Minibinder variants against a bacterial DsbD N-terminal domain protein

The target was a bacterial thiol:disulfide interchange protein DsbD N-terminal domain-containing protein.

Target sequence: MKQVFFSLALLITVATAQAQAANPVSWAFSSKKISGNVYEVKMTATMQNGWHLYAQTQPKDAIAIPTTFEFAKNPLVQYDGKVKETGKLEKFVDNDLGVSANQYSKQVVFTQKVVLKGKAASNVSGNVTYQTCDDKKCLPPKTVSFNVALK

Starting binder sequence: GKSHTEIVYEEFKKKGSEKEKIKLLLERVRNINSDYTDDDFELIEFTIKQLPPDKVRDQLLRRLERAREAQ

Co-folded model of the target and the binder:
Amino acid sequence: MKQVFFSLALLITVATAQAQAANPVSWAFSSKKISGNVYEVKMTATMQNGWHLYAQTQPKDAIAIPTTFEFAKNPLVQYDGKVKETGKLEKFVDNDLGVSANQYSKQVVFTQKVVLKGKAASNVSGNVTYQTCDDKKCLPPKTVSFNVALK
Amino acid sequence: GKSHTEIVYEEFKKKGSEKEKIKLLLERVRNINSDYTDDDFELIEFTIKQLPPDKVRDQLLRRLERAREAQ
Repeated sequence: MKQVFFSLALLITVATAQAQAANPVSWAFSSKKISGNVYEVKMTATMQNGWHLYAQTQPKDAIAIPTTFEFAKNPLVQYDGKVKETGKLEKFVDNDLGVSANQYSKQVVFTQKVVLKGKAASNVSGNVTYQTCDDKKCLPPKTVSFNVALK
Repeated sequence: GKSHTEIVYEEFKKKGSEKEKIKLLLERVRNINSDYTDDDFELIEFTIKQLPPDKVRDQLLRRLERAREAQ
């Protein structure tokens, strides 16, 4: 009789480890001076194997949520041009479903050129909203805030 | 008569394959009417949830949620 309870308790304790992975995408933010008063703000996404992030521009028939950046207004900063992407663009196409997407795996670098007006030191702040998926599922969209010193 | 979303649900049930069901839902989620009520959003959501778990099902659900928030 004493041995039966010991075996049952052991089987019950194994099943609790299915907590999902916290976040398969990590972000890094930095800047560098290009020349004079012109800086480049660098926003880098790194994805765990099997996960991907979507480009800012998507095909007409895409259902994926594109990556979007919002920069805070700053009177000392002028934003010059659009956010550029550097990475290995993957053009996903499913002709049978009529779905396509522009996406990145492993790493993608987004860059924004900015001009610092005057001589005072300043920062670029904003947020990025993105969604990440693997081949089987998508996580809810997330927003990450950033504040990058221009130096 | 039947609501737009009741018609979509009836059409969904008539499709012979999961692929055709997904195509129907893709079209509807891309073209949500500004007149959709909360009941309409709930019925479309229920219809999407009849698909097996899949990346495309997740994308349809998120697109529907954003459309609901925009109204």

All structures and effects on binding described here were predicted by computation rather than measured.

1. L26G, in helix 2 of the binder, scored below the starting design, which remained the current lead. The leucine had rested against target I63 and V99, and with glycine the binder could not be placed reliably on the target. Removing the side chain probably cost useful packing, and glycine may also have loosened the helix.

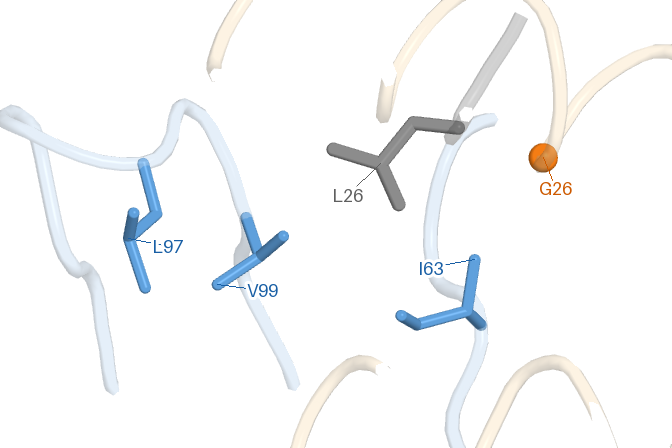
Binder L26G near target I63, L97 and V99, with the old side chain in gray, the new residue in orange and target residues in blue. Only one of the repeated predictions is pictured each time, with dashes for its possible hydrogen bonds; the text counts only contacts that most of the models share.

2. L26F with R66K, in helix 4, ranked lower than the starting design. Binder L26 had touched target I63 and V99, and binder R66 had lain against target I65, but the variant gave no dependable bound arrangement. The aromatic ring may have been too bulky, although its effect could not be separated from that of the lysine.

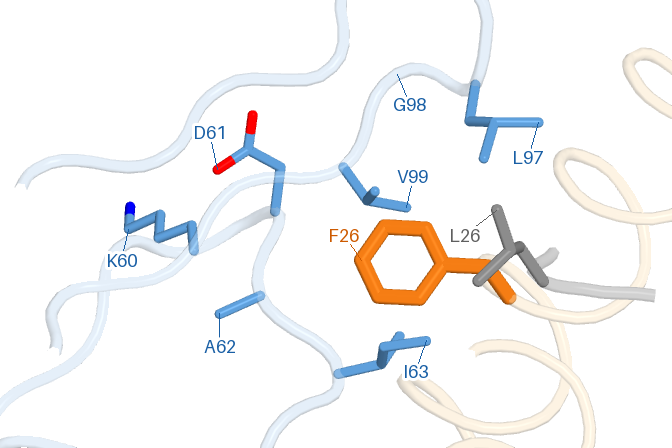
Binder L26F with target residues K60 to I63 and L97 to V99.

3. D58I, in helix 4, made a poorer predicted binder and was dropped. The aspartate had sat against target C138 and hydrogen-bonded to its backbone. An isoleucine side chain cannot form such a bond, a plausible cause, though the modelled complex was too uncertain to show new contacts.

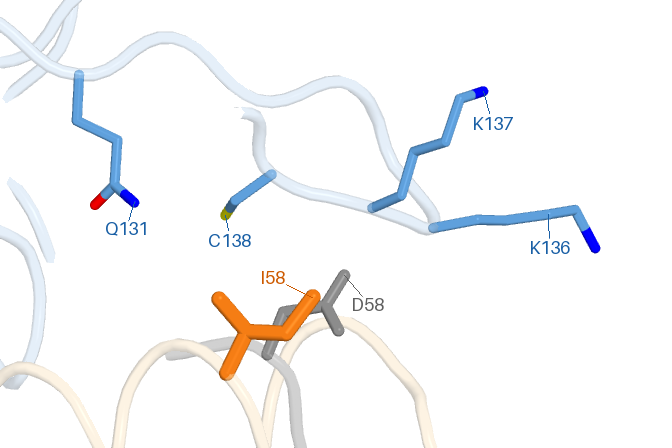
Binder D58I beside target Q131, K136, K137 and C138.

4. D58E came out behind the starting design in the prediction. Glutamate kept the negative charge and added one methylene group, yet the binder's position became uncertain. This suggested that the contact with target C138 depended on aspartate's shorter reach, and that charge alone was not enough.

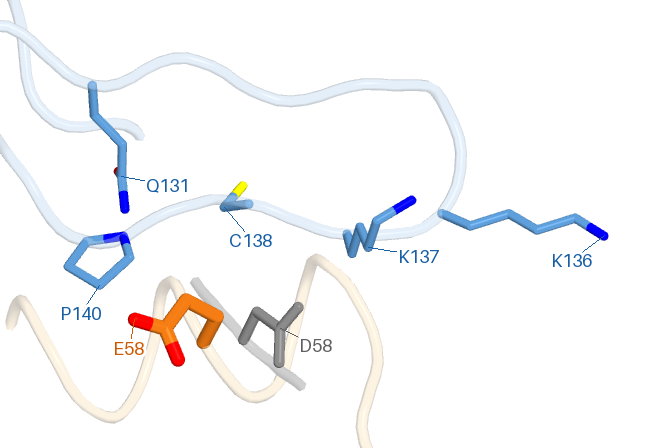
Binder D58E with target Q131, K136 to C138, and P140.

5. With R66L, the modelled interface improved, and this variant became the current lead. Leucine lay against target I65 as arginine had, and an uncharged aliphatic side chain probably suited that hydrophobic partner better. Nearby, binder Q59 reached target A64, binder R62 reached target Q131, and binder R63 gained a hydrogen bond to the backbone of target I63. Binder K19 no longer packed against target D96, and binder K55 lost its hydrogen bond to target H52.

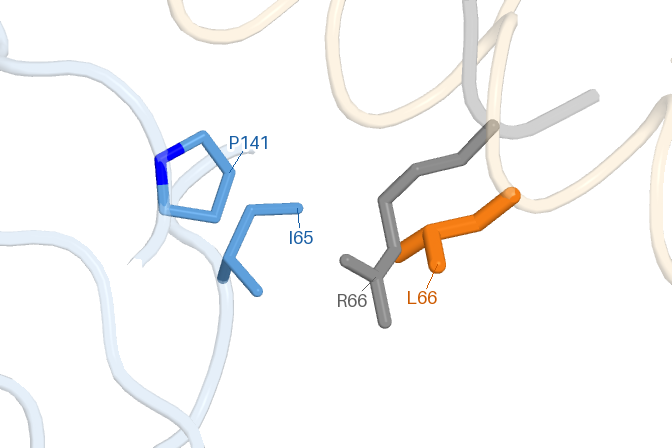
Binder R66L next to target I65 and P141.

6. I22T, in helix 2, together with D58E scored far below the current lead. The new residues still touched target L97 and C138, respectively, but the hydrogen bond to the C138 backbone was gone. Binder K19, K55 and R62 also lost packing against target L97, K136 and Q131, in that order. The result agreed with that of D58E alone, while the share due to the smaller, more polar threonine remained unknown.

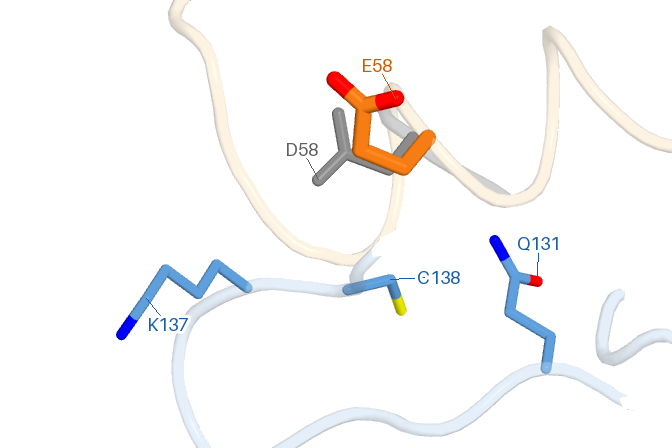
Binder D58E alongside target Q131, K137 and C138.

7. K55L, in helix 4, ranked far lower than the current lead. The lysine had stretched along target C133, D135, K136 and K137, with a main-chain hydrogen bond to K136. No trustworthy placement emerged for the leucine variant. A shorter, branched side chain may have been unable to cover this largely polar loop.

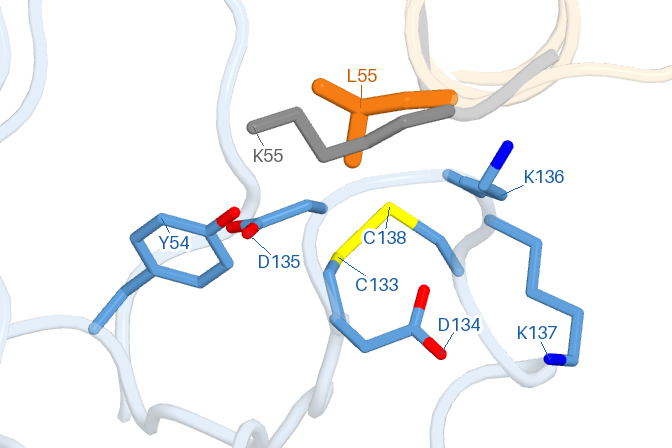
Binder K55L with target Y54 and the segment from C133 to C138.

8. R62G, in helix 4, came out far ahead in the prediction and joined R66L in the current lead. Arginine had pressed against target I65, Q131 and P141, which glycine only grazed. New contacts linked binder E18 to target L97, binder V56 to target I63, and binder L66 to target T129. Meanwhile, binder K19 lost its salt bridge to target D96, and binder K23 let go of target D96 and L97. The long arginine may have kept the helix from settling well, so that removing it outweighed these losses.

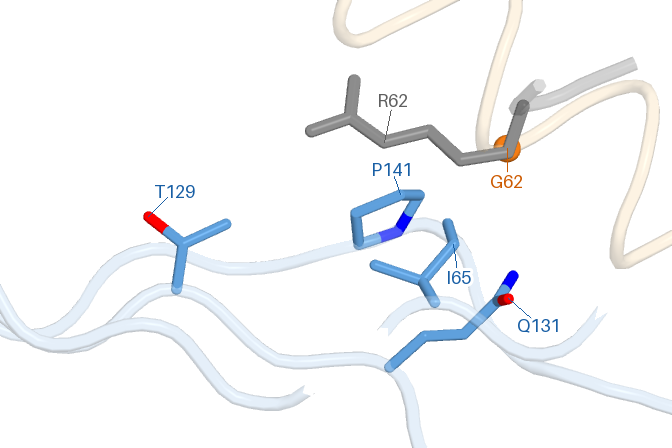
Binder R62G facing target I65, T129, Q131 and P141.

9. K55W with G62I scored about level with the current lead and was not kept. Tryptophan preserved the main-chain bond to target K136 and touched target I63, F92, K137 and C138, while isoleucine met target C138 and P140. Binder K23 regained its contacts, but the losses included the hydrogen bond from binder Q59 to target Y54. Added hydrophobic contact may have offset what was lost, though neither substitution was assessed alone.

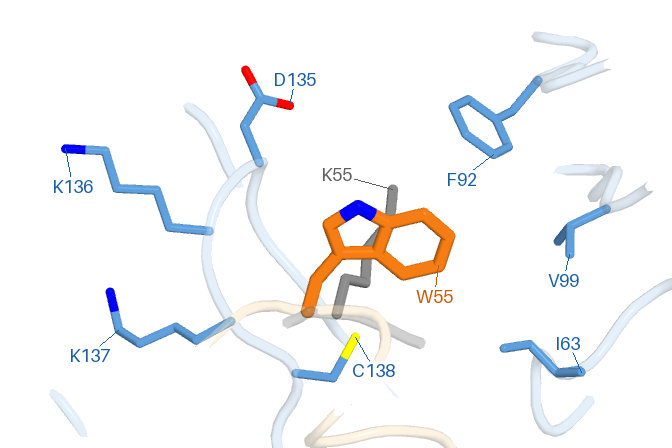
Binder K55W among target I63, F92, V99 and D135 to C138.

10. When D54K, in the loop before helix 4, was paired with D58I, the modelled interface deteriorated sharply. Binder D54 had only brushed target K136, and lysine found no lasting partner. Isoleucine stayed against target C138 without bonding to its backbone, and binder K55 exchanged its main-chain bond to target K136 for a bond to the backbone of target D134. Disturbed hydrogen bonding along this loop was a likely cause, and the added positive charge may have contributed.

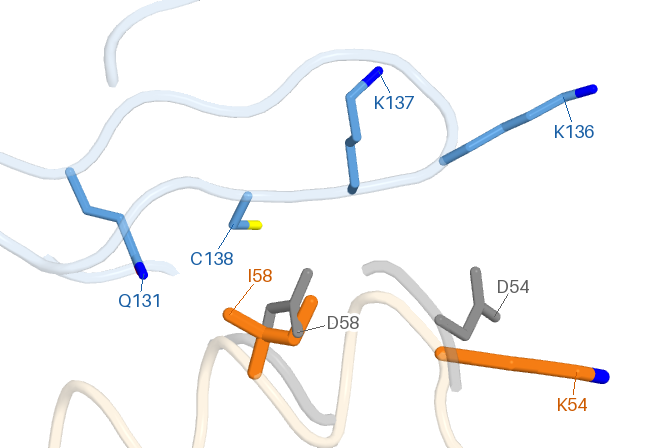
Binder D54K and D58I with target Q131, K136, K137 and C138.

11. Q59Y, in helix 4, was a poorer predicted binder than the current lead. Glutamine had hydrogen-bonded to target Y54 while lying against target I63 and C138. Tyrosine kept those interactions and added packing against target Y54, A64 and C133. The contacts did not explain the decline, although a rigid ring may have fitted less comfortably than a flexible amide.

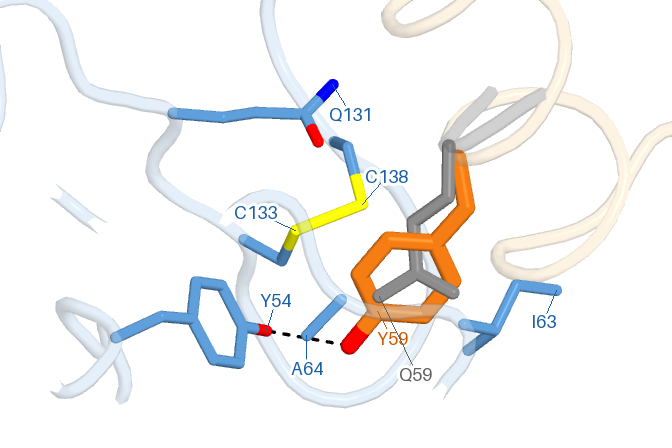
Binder Q59Y amid target Y54, I63, A64, Q131, C133 and C138.

12. Q59W and the adjacent L60Y together came out far behind in the prediction. Tryptophan still hydrogen-bonded to target Y54 and spread as far as target F92 and V99, while tyrosine touched target I63 as leucine had. Binder E18 lost contact with target L97. Neighbouring aromatic rings may have crowded the site, but the wider contacts offered no clear explanation.

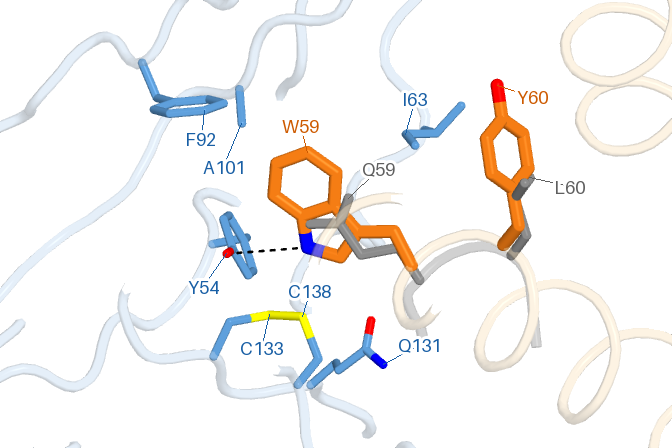
Binder Q59W and L60Y with target Y54, I63, F92, A101, Q131, C133 and C138.

13. K19V, in helix 2, left the ranking essentially unchanged, and the current lead stayed. Valine leaned on target L97 just as lysine had. Binder K55 picked up target K137, while binder E18 and L60 parted from target L97 and I63, respectively. With its salt bridge already absent from the current lead, position 19 apparently had little need for a charge.

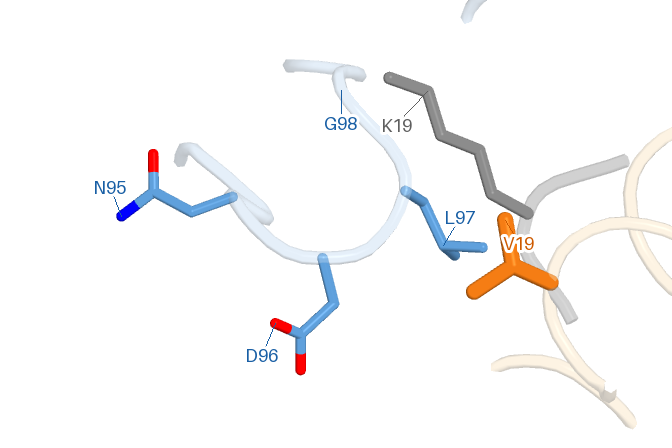
Binder K19V beside target N95, D96, L97 and G98.

14. T5G, in helix 1, combined with L26N scored above the current lead, and both substitutions were carried forward. Binder position 5 had no persistent target contact before or after. Asparagine retained the packing against target I63 and added a hydrogen bond to the backbone of target D61, although binder V56 lost its contact with target I63. A polar side chain of roughly leucine's size plausibly suited the exposed loop backbone, but its contribution was not isolated from that of T5G.

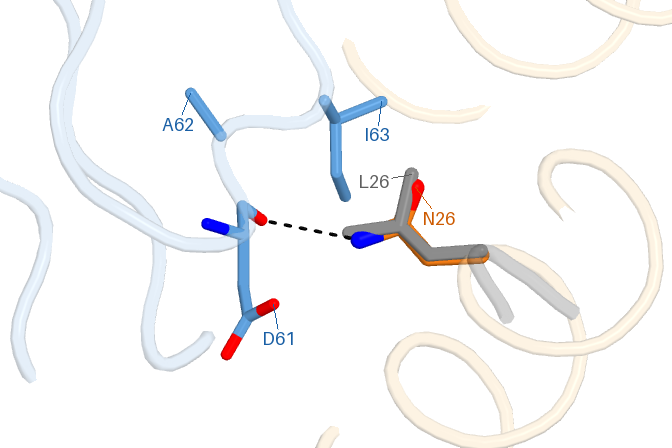
Binder L26N next to target D61, A62 and I63.

15. D54Q ranked about the same as the new current lead and was not adopted. Aspartate had skimmed target K136, and glutamine made similarly faint contact with target L97 and K136. Binder V56 gained packing against target I63 and L97, while binder E18 and I22 lost theirs against L97. Contact seemed to have been redistributed without net benefit.

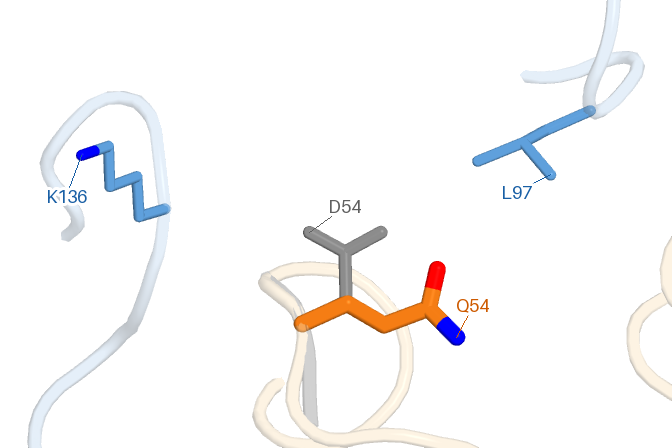
Binder D54Q near target L97 and K136.

16. With R30A, in helix 2, the modelled interface was about as good as before, and the current lead was retained. Arginine had lain against target D61 and hydrogen-bonded to the backbone of target A62, whereas alanine had no consistent partner. Those interactions apparently added little, perhaps because restraining a flexible, solvated side chain cost about as much as they returned.

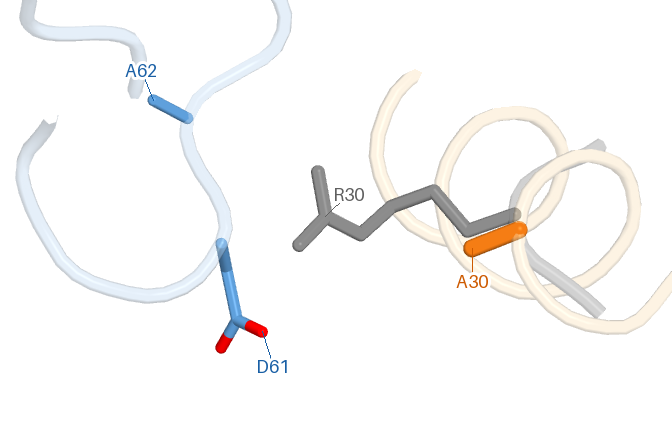
Binder R30A opposite target D61 and A62.

17. R30K with D54Q came out roughly even with the current lead and was set aside. Lysine hydrogen-bonded to the backbones of target K60 and A62, and glutamine again hardly reached the target. Binder N26 gained a bond to the backbone of target A62 as binder R63 lost one, and packing around target L97 shifted as in variant 15. This fitted the tolerance that each position had shown separately.

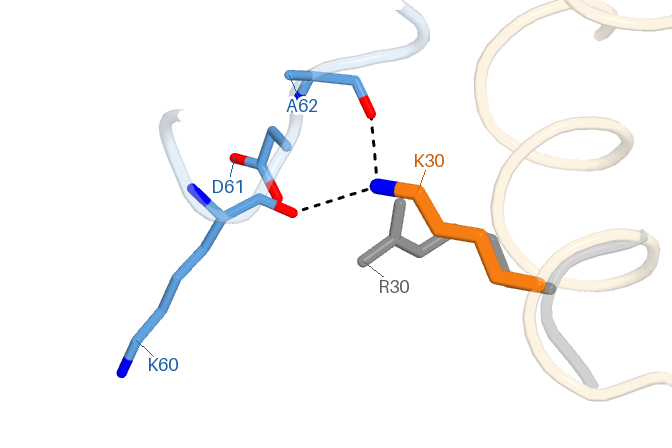
Binder R30K alongside target K60, D61 and A62.

18. Q59T with E65W, both in helix 4, scored below the current lead. Threonine touched target I63 and I65 but lost glutamine's hydrogen bond to target Y54 and its contact with target C138. Tryptophan settled against target P141, which glutamate had scarcely reached, and binder K55 shifted from target C133 toward D134 and D135. Threonine was probably too short to do glutamine's job, although E65W may have shared responsibility.

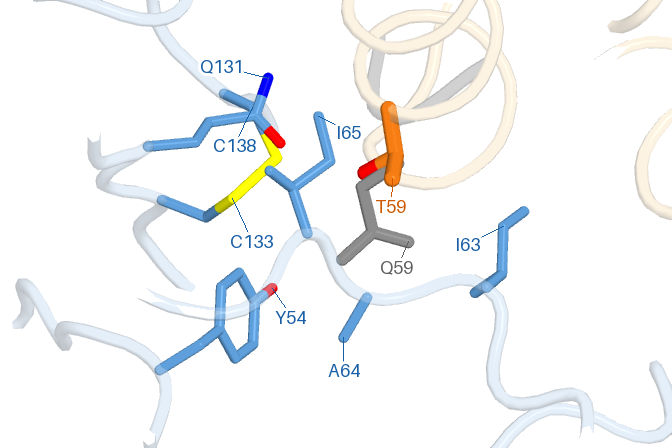
Binder Q59T with target Y54, I63 to I65, Q131, C133 and C138.

The best design overall was variant 14, which carried T5G, L26N, R62G and R66L. It ranked far higher than the starting design, and its interface was predicted with confidence.

Final binder sequence: GKSHGEIVYEEFKKKGSEKEKIKLLNERVRNINSDYTDDDFELIEFTIKQLPPDKVRDQLLGRLELAREAQ

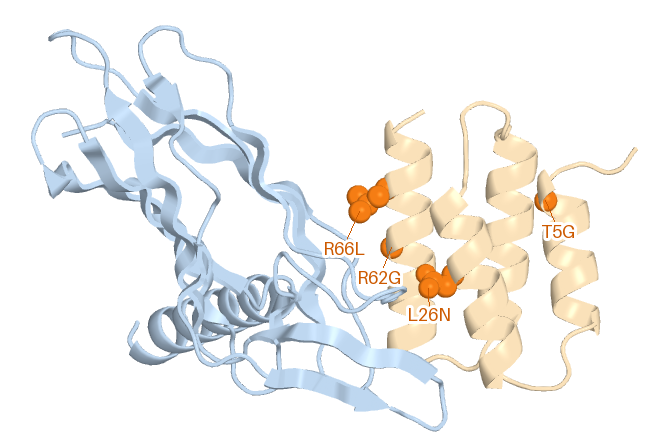
The whole final complex, with the target in pale blue, the binder in pale orange and side chains that differ from the start as orange spheres.

The predictions favored an interface carried mainly by binder helix 4, with closely fitted polar residues at its centre. Binder D58 bonded to the backbone of target C138, and binder Q59 bonded to target Y54. Binder K55 lay along target C133 and C138 while its main chain bonded to target K136. That position seemed to need a long or large side chain, since tryptophan was tolerated alongside G62I. Further along, binder R63 bonded to the backbone of target A62 to I63 and A64, though it was never varied. Glycine was strongly preferred over arginine at binder position 62, and hydrophobic leucine was preferred at 66, against target I65.

On binder helix 2, the predictions favored a medium-sized residue at position 26, with asparagine in the best design touching target I63 and bonding to the backbone of target D61. Binder E18, K19 and I22 covered target L97. Binder positions 19, 30 and 54 accepted the single substitutions tried there.

The predictions argued against isoleucine or glutamate at binder position 58, leucine at 55, glycine at 26 and tyrosine at 59. Phenylalanine at 26 and tryptophan or threonine at 59 also fared poorly, though only as parts of paired substitutions. Extra contact was an unreliable guide on this target: aromatic residues at 59 touched more of it in variants that ranked lower, while the largest predicted gain came from removing a side chain.